The target was an EthD domain-containing protein from Pseudomonadota.

Target sequence: MYFIVSYRRAPGMRFDSRYYVEQHIPLVEKTWKPFGLDYIDAFFPSREDSDVIVVAMCRFKDRAALDAALAAEETAIIMADIEKYTDGEPDRHVTEVFQLSR

Starting nanobody, numbered sequentially along the chain: QVQLQESGGGLVQPGGSLRLSCAASGSISSLYWMGWYRQPPGKQREWVATIFSDGKPSYADSVKGRFAISRDNAKNTVYLQMNDLKPEDTAVYYCNAMSDSGGSWGQGTQVTVSS

A model of the two together, with the target as the first chain:
Amino acid sequence: MYFIVSYRRAPGMRFDSRYYVEQHIPLVEKTWKPFGLDYIDAFFPSREDSDVIVVAMCRFKDRAALDAALAAEETAIIMADIEKYTDGEPDRHVTEVFQLSR
Amino acid sequence: QVQLQESGGGLVQPGGSLRLSCAASGSISSLYWMGWYRQPPGKQREWVATIFSDGKPSYADSVKGRFAISRDNAKNTVYLQMNDLKPEDTAVYYCNAMSDSGGSWGQGTQVTVSS
């Protein structure tokens, strides 16, 4: 199961990528690890003129773990930290399967 | 998809109170949380309060002790009771919800605190 968070570039938007990688993502890992978070991968575009700033993919062991993490009051710790690296709005998605045809 | 309808904004004097409402409809069977964000003039949106599916609330430090979030499960409606309002609380207030269909936002309701 994946919880997917993305940020899109907007005029005048602040996004501190160093804080995001060095402080925010570790906070999310610490907060959600007890709820069955396996890992987080953050994907940054190779070009700076992209419409996307970052996509984070949070892998949970199963649906019950993801549901517990999203419903937990401890998740407010993560929400409160967002303003420290961005004034932008995250897009958030719950996904069961992300299939690539190959 | 979850639809959100806000109401209750308005003009109030400093020290006054307002109660905001947000009614959820649509695919609401797996709501994880509902809450409020606000966007003050000339600033970006900031988190205010969240109520989780078990009824537990959480608040930003700037509003603790003055604001109270609550939920009426029968109506799928979340309330934000705002007391001891200050000029700094002037903002557009947005309802926000997270469900298994993704995140949803309301259109916003204006709160103005002015003497």
């Amino acid at each position: 199961m994946y919880f997917i968070v993305s940020y899109r570039r907007a005029p005048g938007m602040r996004f501190d990528s160093r804080y995001y990688v060095e402080q925010h993502i570790p906070l999310v890992e610490k907060t959600w690890k007890p709820f069955g978070l396996d890992y987080i991968d953050a994907f940054f575009p190779s070009r700076e003129d992209s419409d996307v700033i970052v996509v984070a993919m949070c892998r949970f062991k199963d649906r019950a773990a993801l549901d517990a993490a999203l419903a937990a009051e401890e998740t407010a710790i993560i929400m409160a930290d967002i303003e420290k690296y961005t004034d932008g709005e995250p897009d958030r998605h719950v996904t069961e399967v992300f299939q690539l045809s190959r | 998809q979850v639809q959100l309808q806000e109401s209750g904004g308005g003009l109030v004097q400093p020290g006054g109170s307002l109660r905001l409402s947000c009614a959820a409809s649509g695919s609401i069977s797996s709501l994880y949380w509902m809450g409020w964000y606000r966007q003050p003039p000339g600033k970006q949106r900031e988190w205010v309060a969240t109520i989780f599916s078990d009824g537990k609330p959480s608040y930003a430090d700037s509003v603790k002790g003055r604001f109270a979030i609550s939920r009426d499960n029968a109506k799928n409606t979340v309330y934000l009771q705002m007391n001891d309002l200050k000029p700094e609380d002037t903002a557009v207030y947005y309802c926000n919800a997270m469900s298994d269909s993704g995140g949803s936002w309301g259109q916003g309701t204006q709160v103005t605190v002015s003497s």

The effect of each sequence change was inferred by computation, so structures and outcomes alike are predictions rather than measurements.

The first candidate combined p.Tyr32Arg in CDR1 with p.Lys56Arg in CDR2, and relative to the starting design, predicted binding deteriorated. The binder's Tyr32 had hydrogen-bonded to the target's Arg63 and Asp67 and rested against Asp67 and Leu70, while Lys56 only grazed target Glu73. The variant could not be placed reliably on the target. Trading a well-connected ring for a positive charge near Arg63 was a plausible cause, though the pair could not be separated.

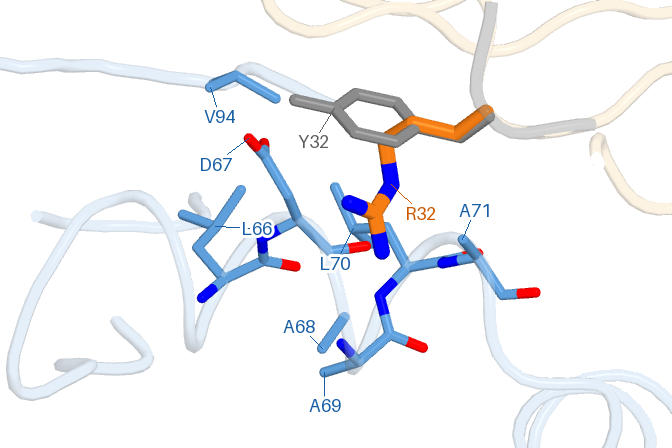
The p.Tyr32Arg replacement, laid onto the earlier pose near target Asp67 and Leu70, with the old side chain gray, the new one orange and target residues blue. The close-ups each come from a single predicted structure, whose polar contacts are dashed; a bond that most other predictions lack is treated as absent in the text.

For the candidate with p.Met98Leu and p.Gly102Ser, both in CDR3, the predicted strength of binding grew. Leu98 kept methionine's contacts with the target's Phe3 and Arg92 and added Leu70, so a branched hydrophobic side chain seemed to suit this pocket. Ser102 only skimmed the target strand from Arg92 to Val94, but the binder's Ser101 gained a backbone-to-backbone hydrogen bond with Val94 there. Both replacements entered the working design.

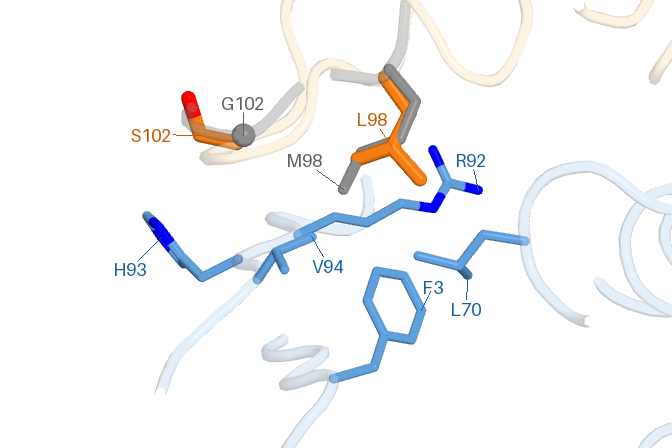
The p.Met98Leu and p.Gly102Ser replacements with target Phe3, Leu70, Arg92, His93 and Val94.

Next came p.Phe52Leu and p.Asp54Lys in CDR2, whose joint effect on predicted binding was favorable. Leu52 stayed against the target's Glu73, Thr75 and Ala76 but gave up Ala72 and Met79. Asp54 had made no lasting contact, whereas Lys54 brushed target Ala71 and Glu73, bringing a positive charge near an acid. The binder's Trp33 also gained packing against target Phe3 and Leu70 and a hydrogen bond to the Leu70 backbone. That closer seating may have outweighed a few contacts lost elsewhere, and both replacements were kept.

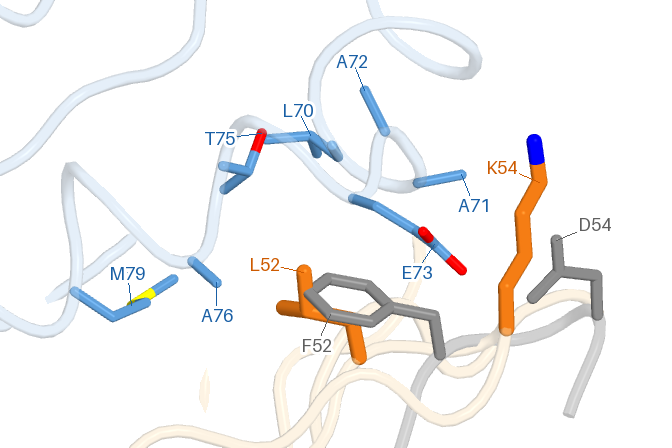
The p.Phe52Leu and p.Asp54Lys replacements beside target Ala71, Glu73, Thr75 and Ala76.

With p.Leu52Trp and p.Ser53Phe in the same loop, predicted binding deteriorated sharply relative to the working design. Leu52 had fitted against the target's Glu73, Thr75 and Ala76, and Ser53 had just reached target Ala71. No dependable pose emerged for the variant. Two adjacent large rings may have been more than this surface could accommodate.

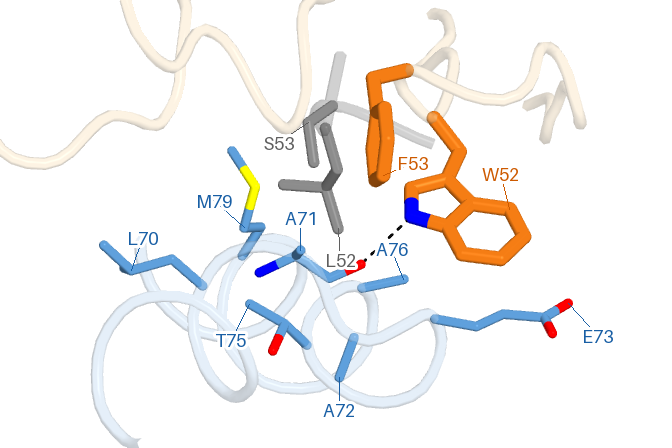
The p.Leu52Trp and p.Ser53Phe replacements near target Ala71, Glu73, Thr75 and Ala76.

For the p.Met34Val candidate, the predicted strength of binding shrank greatly. Neither side chain at this CDR1 position held a contact with the target, and small shifts elsewhere did not explain the drop. This residue usually points into a nanobody's core, so a shorter side chain may have weakened the support beneath the binder's Tyr32 and Trp33.

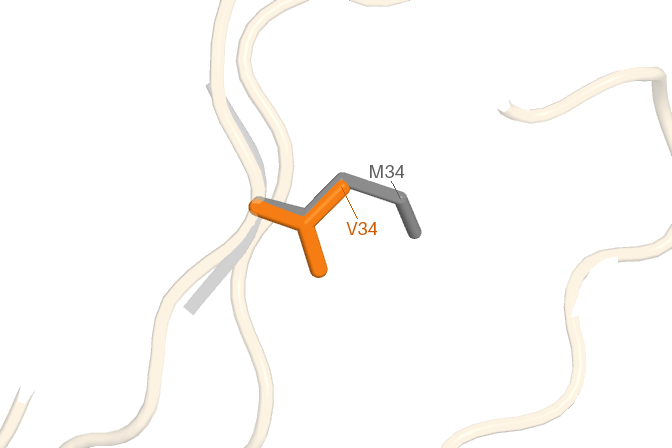
The p.Met34Val replacement, with no target residue close enough to be drawn.

The pairing of p.Tyr32Asp in CDR1 with p.Ser102Asp in CDR3 had a strongly unfavorable effect on predicted binding. Tyr32 had been engaging the target's Arg63, Asp67 and Leu70, and Ser102 had lain against target His93. The variant's placement was too uncertain to assign new contacts. Aspartate at 32 would remove the ring and put an acid near target Asp67, although either replacement could have been responsible.

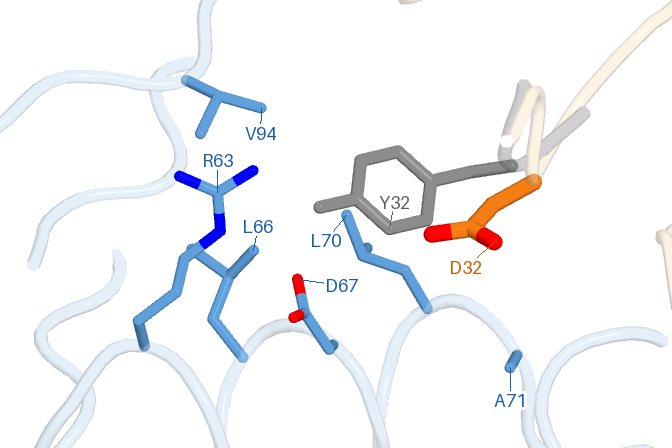
The p.Tyr32Asp replacement, laid onto the earlier pose near target Arg63, Asp67 and Leu70.

When p.Trp33Phe was tried alone in CDR1, predicted binding deteriorated. Tryptophan had spanned the target's Phe3, Leu70, Thr75, Met79 and Arg92 and hydrogen-bonded to the backbone of Leu70. Phenylalanine retained only Met79 and Arg92. The smaller ring also lacks the indole NH, so this largely hydrophobic pocket apparently valued both tryptophan's size and its hydrogen-bond donor.

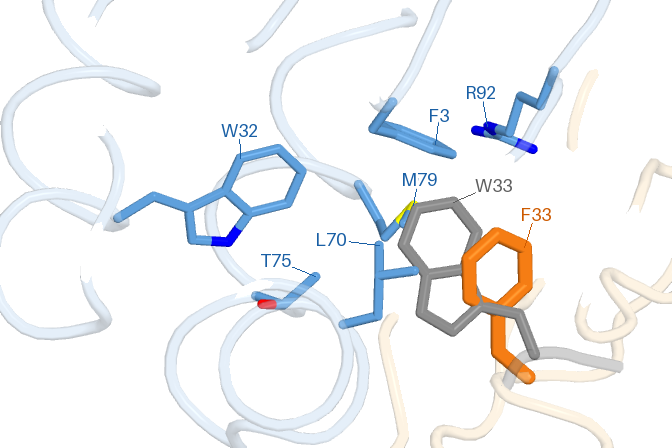
The p.Trp33Phe replacement among target Phe3, Leu70, Thr75, Met79 and Arg92.

For p.Gly103Gln in CDR3, the predicted strength of binding grew. Glycine had offered only a backbone-to-backbone hydrogen bond with the target's Arg92. Glutamine instead lay against Arg92 and hydrogen-bonded both to it and to the backbone of target Pro90. Its amide can donate and accept hydrogen bonds, which probably suited a strand edge next to an arginine. The working design took on Gln103.

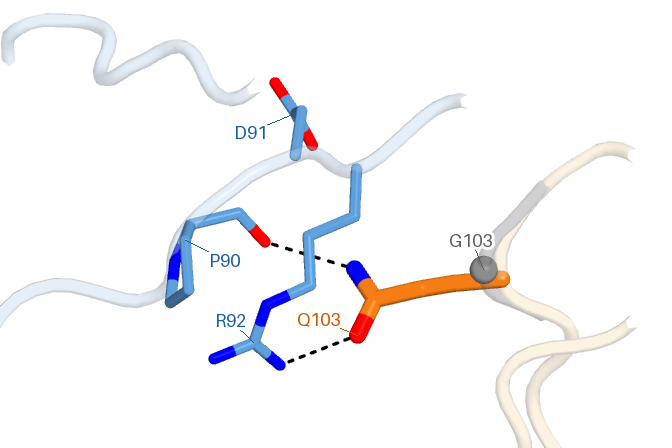
The p.Gly103Gln replacement with target Pro90, Asp91 and Arg92.

At the same position, p.Gln103Asp had an unfavorable effect on predicted binding. Aspartate formed a salt bridge with the target's Arg92 and bonded to its backbone, but the hydrogen bond to target Pro90 disappeared. Being shorter and unable to donate through its side chain, aspartate perhaps could not replace that link. Pairing opposite charges was not enough to compensate.

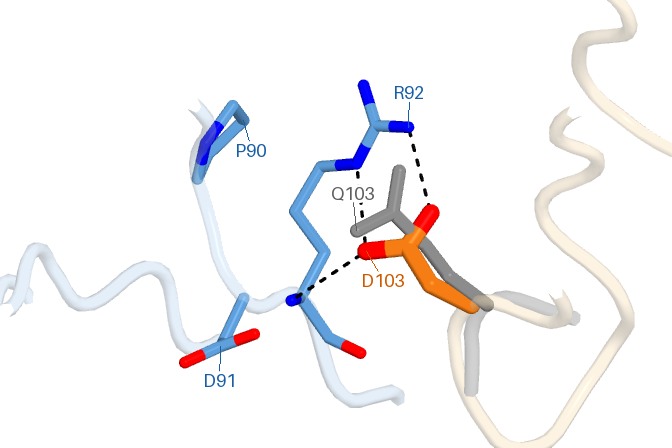
The p.Gln103Asp replacement with target Pro90, Asp91 and Arg92.

With p.Ser99Met in CDR3, predicted binding deteriorated badly. Serine had only grazed the target's Val94, and methionine found no steady partner. The binder's Thr50 lost target Met79 while its Asp61 gained target Glu83, but these shifts hardly accounted for so large a fall. The longer side chain may have disturbed the shape of the loop.

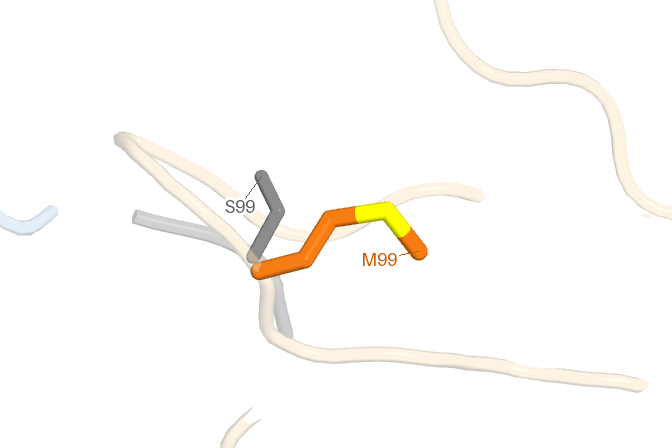
The p.Ser99Met replacement, with no target residue near enough to be shown.

For p.Ser102Gly, which restored the starting residue in CDR3, the predicted strength of binding stayed about the same. Serine had lightly touched the target's Arg92 and His93, and glycine brushed only Arg92. A few other contacts lapsed, including the backbone bond between binder Ser101 and target Val94. This suggested that Leu98 had supplied most of the earlier paired gain, though the design had changed since. Ser102 was retained.

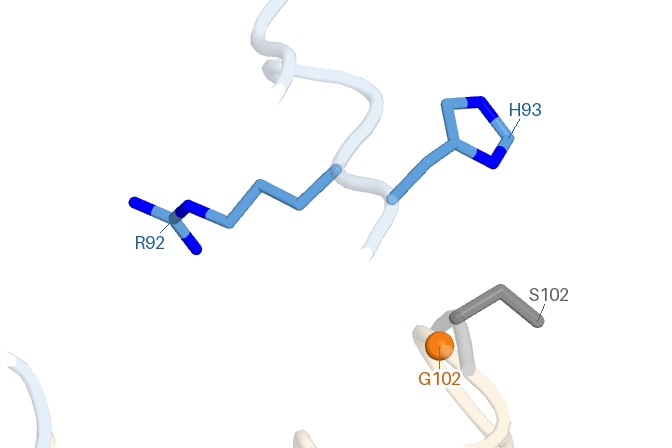
The p.Ser102Gly replacement beside target Arg92 and His93.

The effect of p.Ser58Val in CDR2 on predicted binding was favorable. Serine had hydrogen-bonded to the backbone of the target's Ala76. Valine gave up that bond and packed against target Met79 and Ala80, while the binder's Leu52 also came into contact with Met79. This nonpolar helix face seemed to reward a snug hydrophobic cover more than a polar link, and Val58 joined the working design.

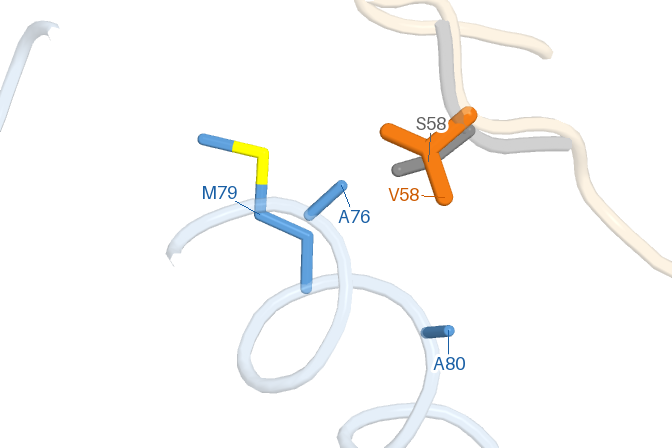
The p.Ser58Val replacement against target Ala76, Met79 and Ala80.

Enlarging that side chain with p.Val58Leu made predicted binding deteriorate. Leucine kept the target's Met79 and Ala80 and reached Ala76 as well, but the binder's Leu52 lost its hold on Met79. The extra bulk may have disrupted the shared packing around that methionine, so touching more of the helix did not mean fitting it better.

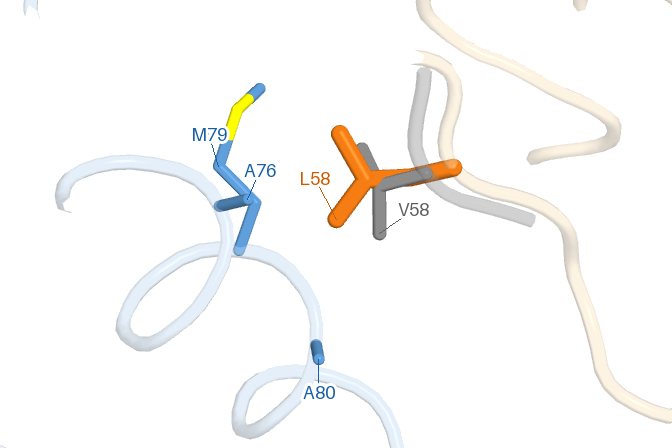
The p.Val58Leu replacement against target Ala76, Met79 and Ala80.

For p.Ser101Gly in CDR3, the predicted strength of binding held roughly steady. Both residues made the same backbone-to-backbone hydrogen bond with the target's Val94, an interaction that needs no side chain. The serine hydroxyl therefore seemed to contribute little, and the working design stayed as it was.

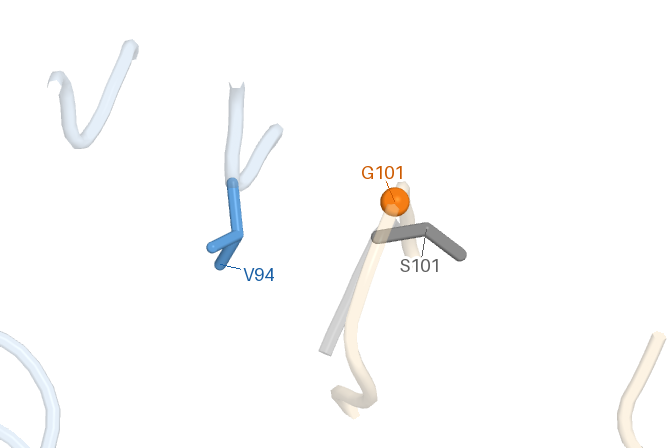
The p.Ser101Gly replacement next to target Val94.

Together, p.Ser53Met and p.Lys56Arg in CDR2 had essentially no effect on predicted binding. Met53 packed against the target's Ala71, which serine had only brushed. Arg56 kept lysine's contacts with target Glu73 and Ala76 and added a hydrogen bond to the Glu73 backbone. These additions brought no net benefit, and neither was kept. Arginine's apparent tolerance here also pointed to p.Tyr32Arg as the likelier problem in the first candidate.

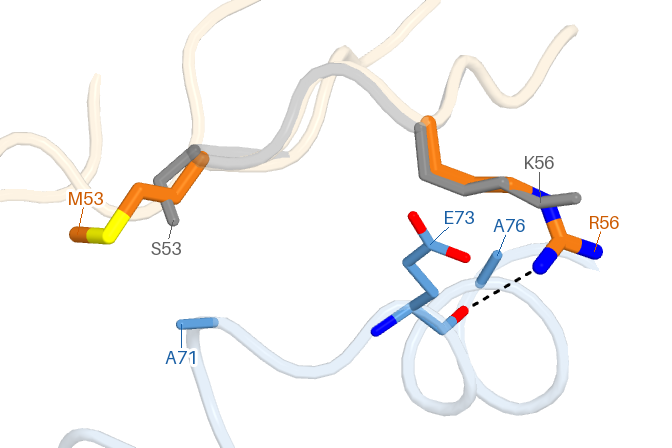
The p.Ser53Met and p.Lys56Arg replacements with target Ala71, Glu73 and Ala76.

When p.Tyr32Trp in CDR1 was combined with p.Gln103Asp in CDR3, predicted binding deteriorated. Trp32 packed against the target's Asp67, Leu70 and Ala71 but lost tyrosine's hydrogen bonds to Arg63 and Asp67. Asp103 again formed a salt bridge with target Arg92 and lacked the bond to target Pro90. Since p.Gln103Asp had already been unfavorable alone, the cost of tryptophan remained uncertain.

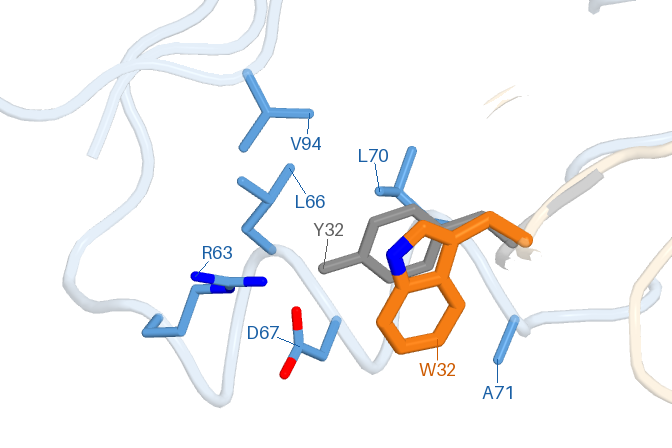
The p.Tyr32Trp replacement near target Arg63, Asp67, Leu70 and Ala71.

For the candidate with p.Lys54Tyr in CDR2 and p.Ser102Ile in CDR3, the predicted strength of binding shrank greatly. Tyr54 rested on the target's Ala71, which lysine had only skimmed, and Ile102 grazed target Arg92 and His93 much as serine had. These contacts did not explain the loss. Removing a positive charge near target Glu73, or constraining CDR3 with a branched residue, might have contributed.

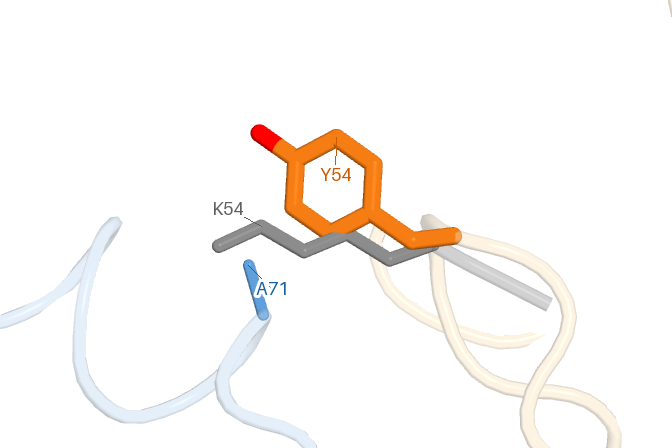
The p.Lys54Tyr replacement beside target Ala71.

The charge reversal p.Asp100Arg in CDR3 had about no net effect on predicted binding. Aspartate had formed a salt bridge with the target's Arg63. Arginine paired with target Asp67 instead, while lying against the like-charged Arg63, and the binder lost hydrogen bonds from Ser101 to target Val94 and from Gln103 to target Arg92. With both charges on offer, the target seemed to allow either partner. Asp100 stayed.

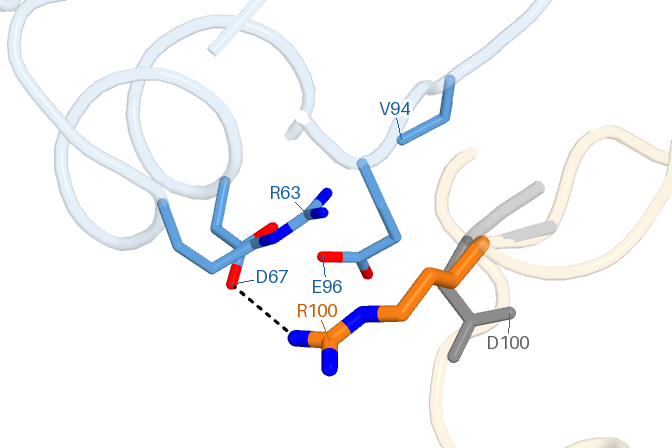
The p.Asp100Arg replacement with target Arg63, Asp67, Val94 and Glu96.

The best design overall was the one completed by p.Ser58Val, which also carried p.Phe52Leu, p.Asp54Lys, p.Met98Leu, p.Gly102Ser and p.Gly103Gln. It was predicted to bind far better than the starting nanobody, with a confidently modelled interface.

Final sequence: QVQLQESGGGLVQPGGSLRLSCAASGSISSLYWMGWYRQPPGKQREWVATILSKGKPVYADSVKGRFAISRDNAKNTVYLQMNDLKPEDTAVYYCNALSDSSQSWGQGTQVTVSS

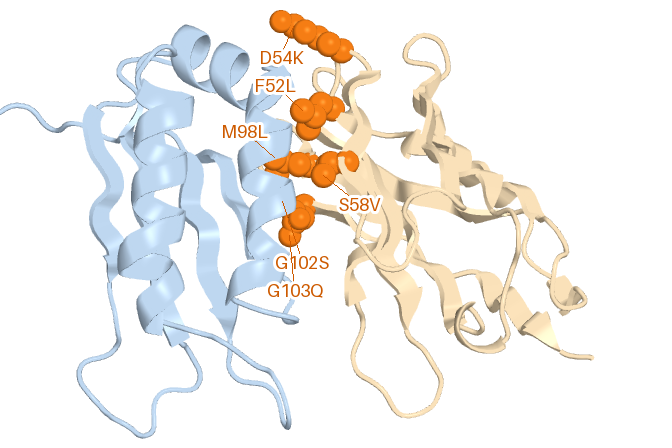
The whole final complex, with the target pale blue, the binder pale orange and the side chains that differ from the start as orange spheres.

The predictions favored a binder that covered the target's hydrophobic patch with well-sized side chains. Trp33 filled the pocket among target Phe3, Leu70 and Met79, with Leu98 also against Phe3. Leu52 and a compact Val58 shared the helix face around Met79. Polar contacts flanked this center: Tyr32 bonded to target Arg63 and Asp67, Asp100 paired with Arg63, and the neutral amide of Gln103 linked target Pro90 and Arg92. The binder's framework added Gln44 at target Asp87 and Arg45 at target Glu89, though neither was varied.

The predictions disfavored a smaller ring at binder position 33, leucine at 58 and an acid at 103. Paired replacements also counseled caution with charges at 32, large rings at 52 to 54, and anything beyond serine or glycine at 102. Met34 and Ser99 were best left alone, even though they scarcely met the target.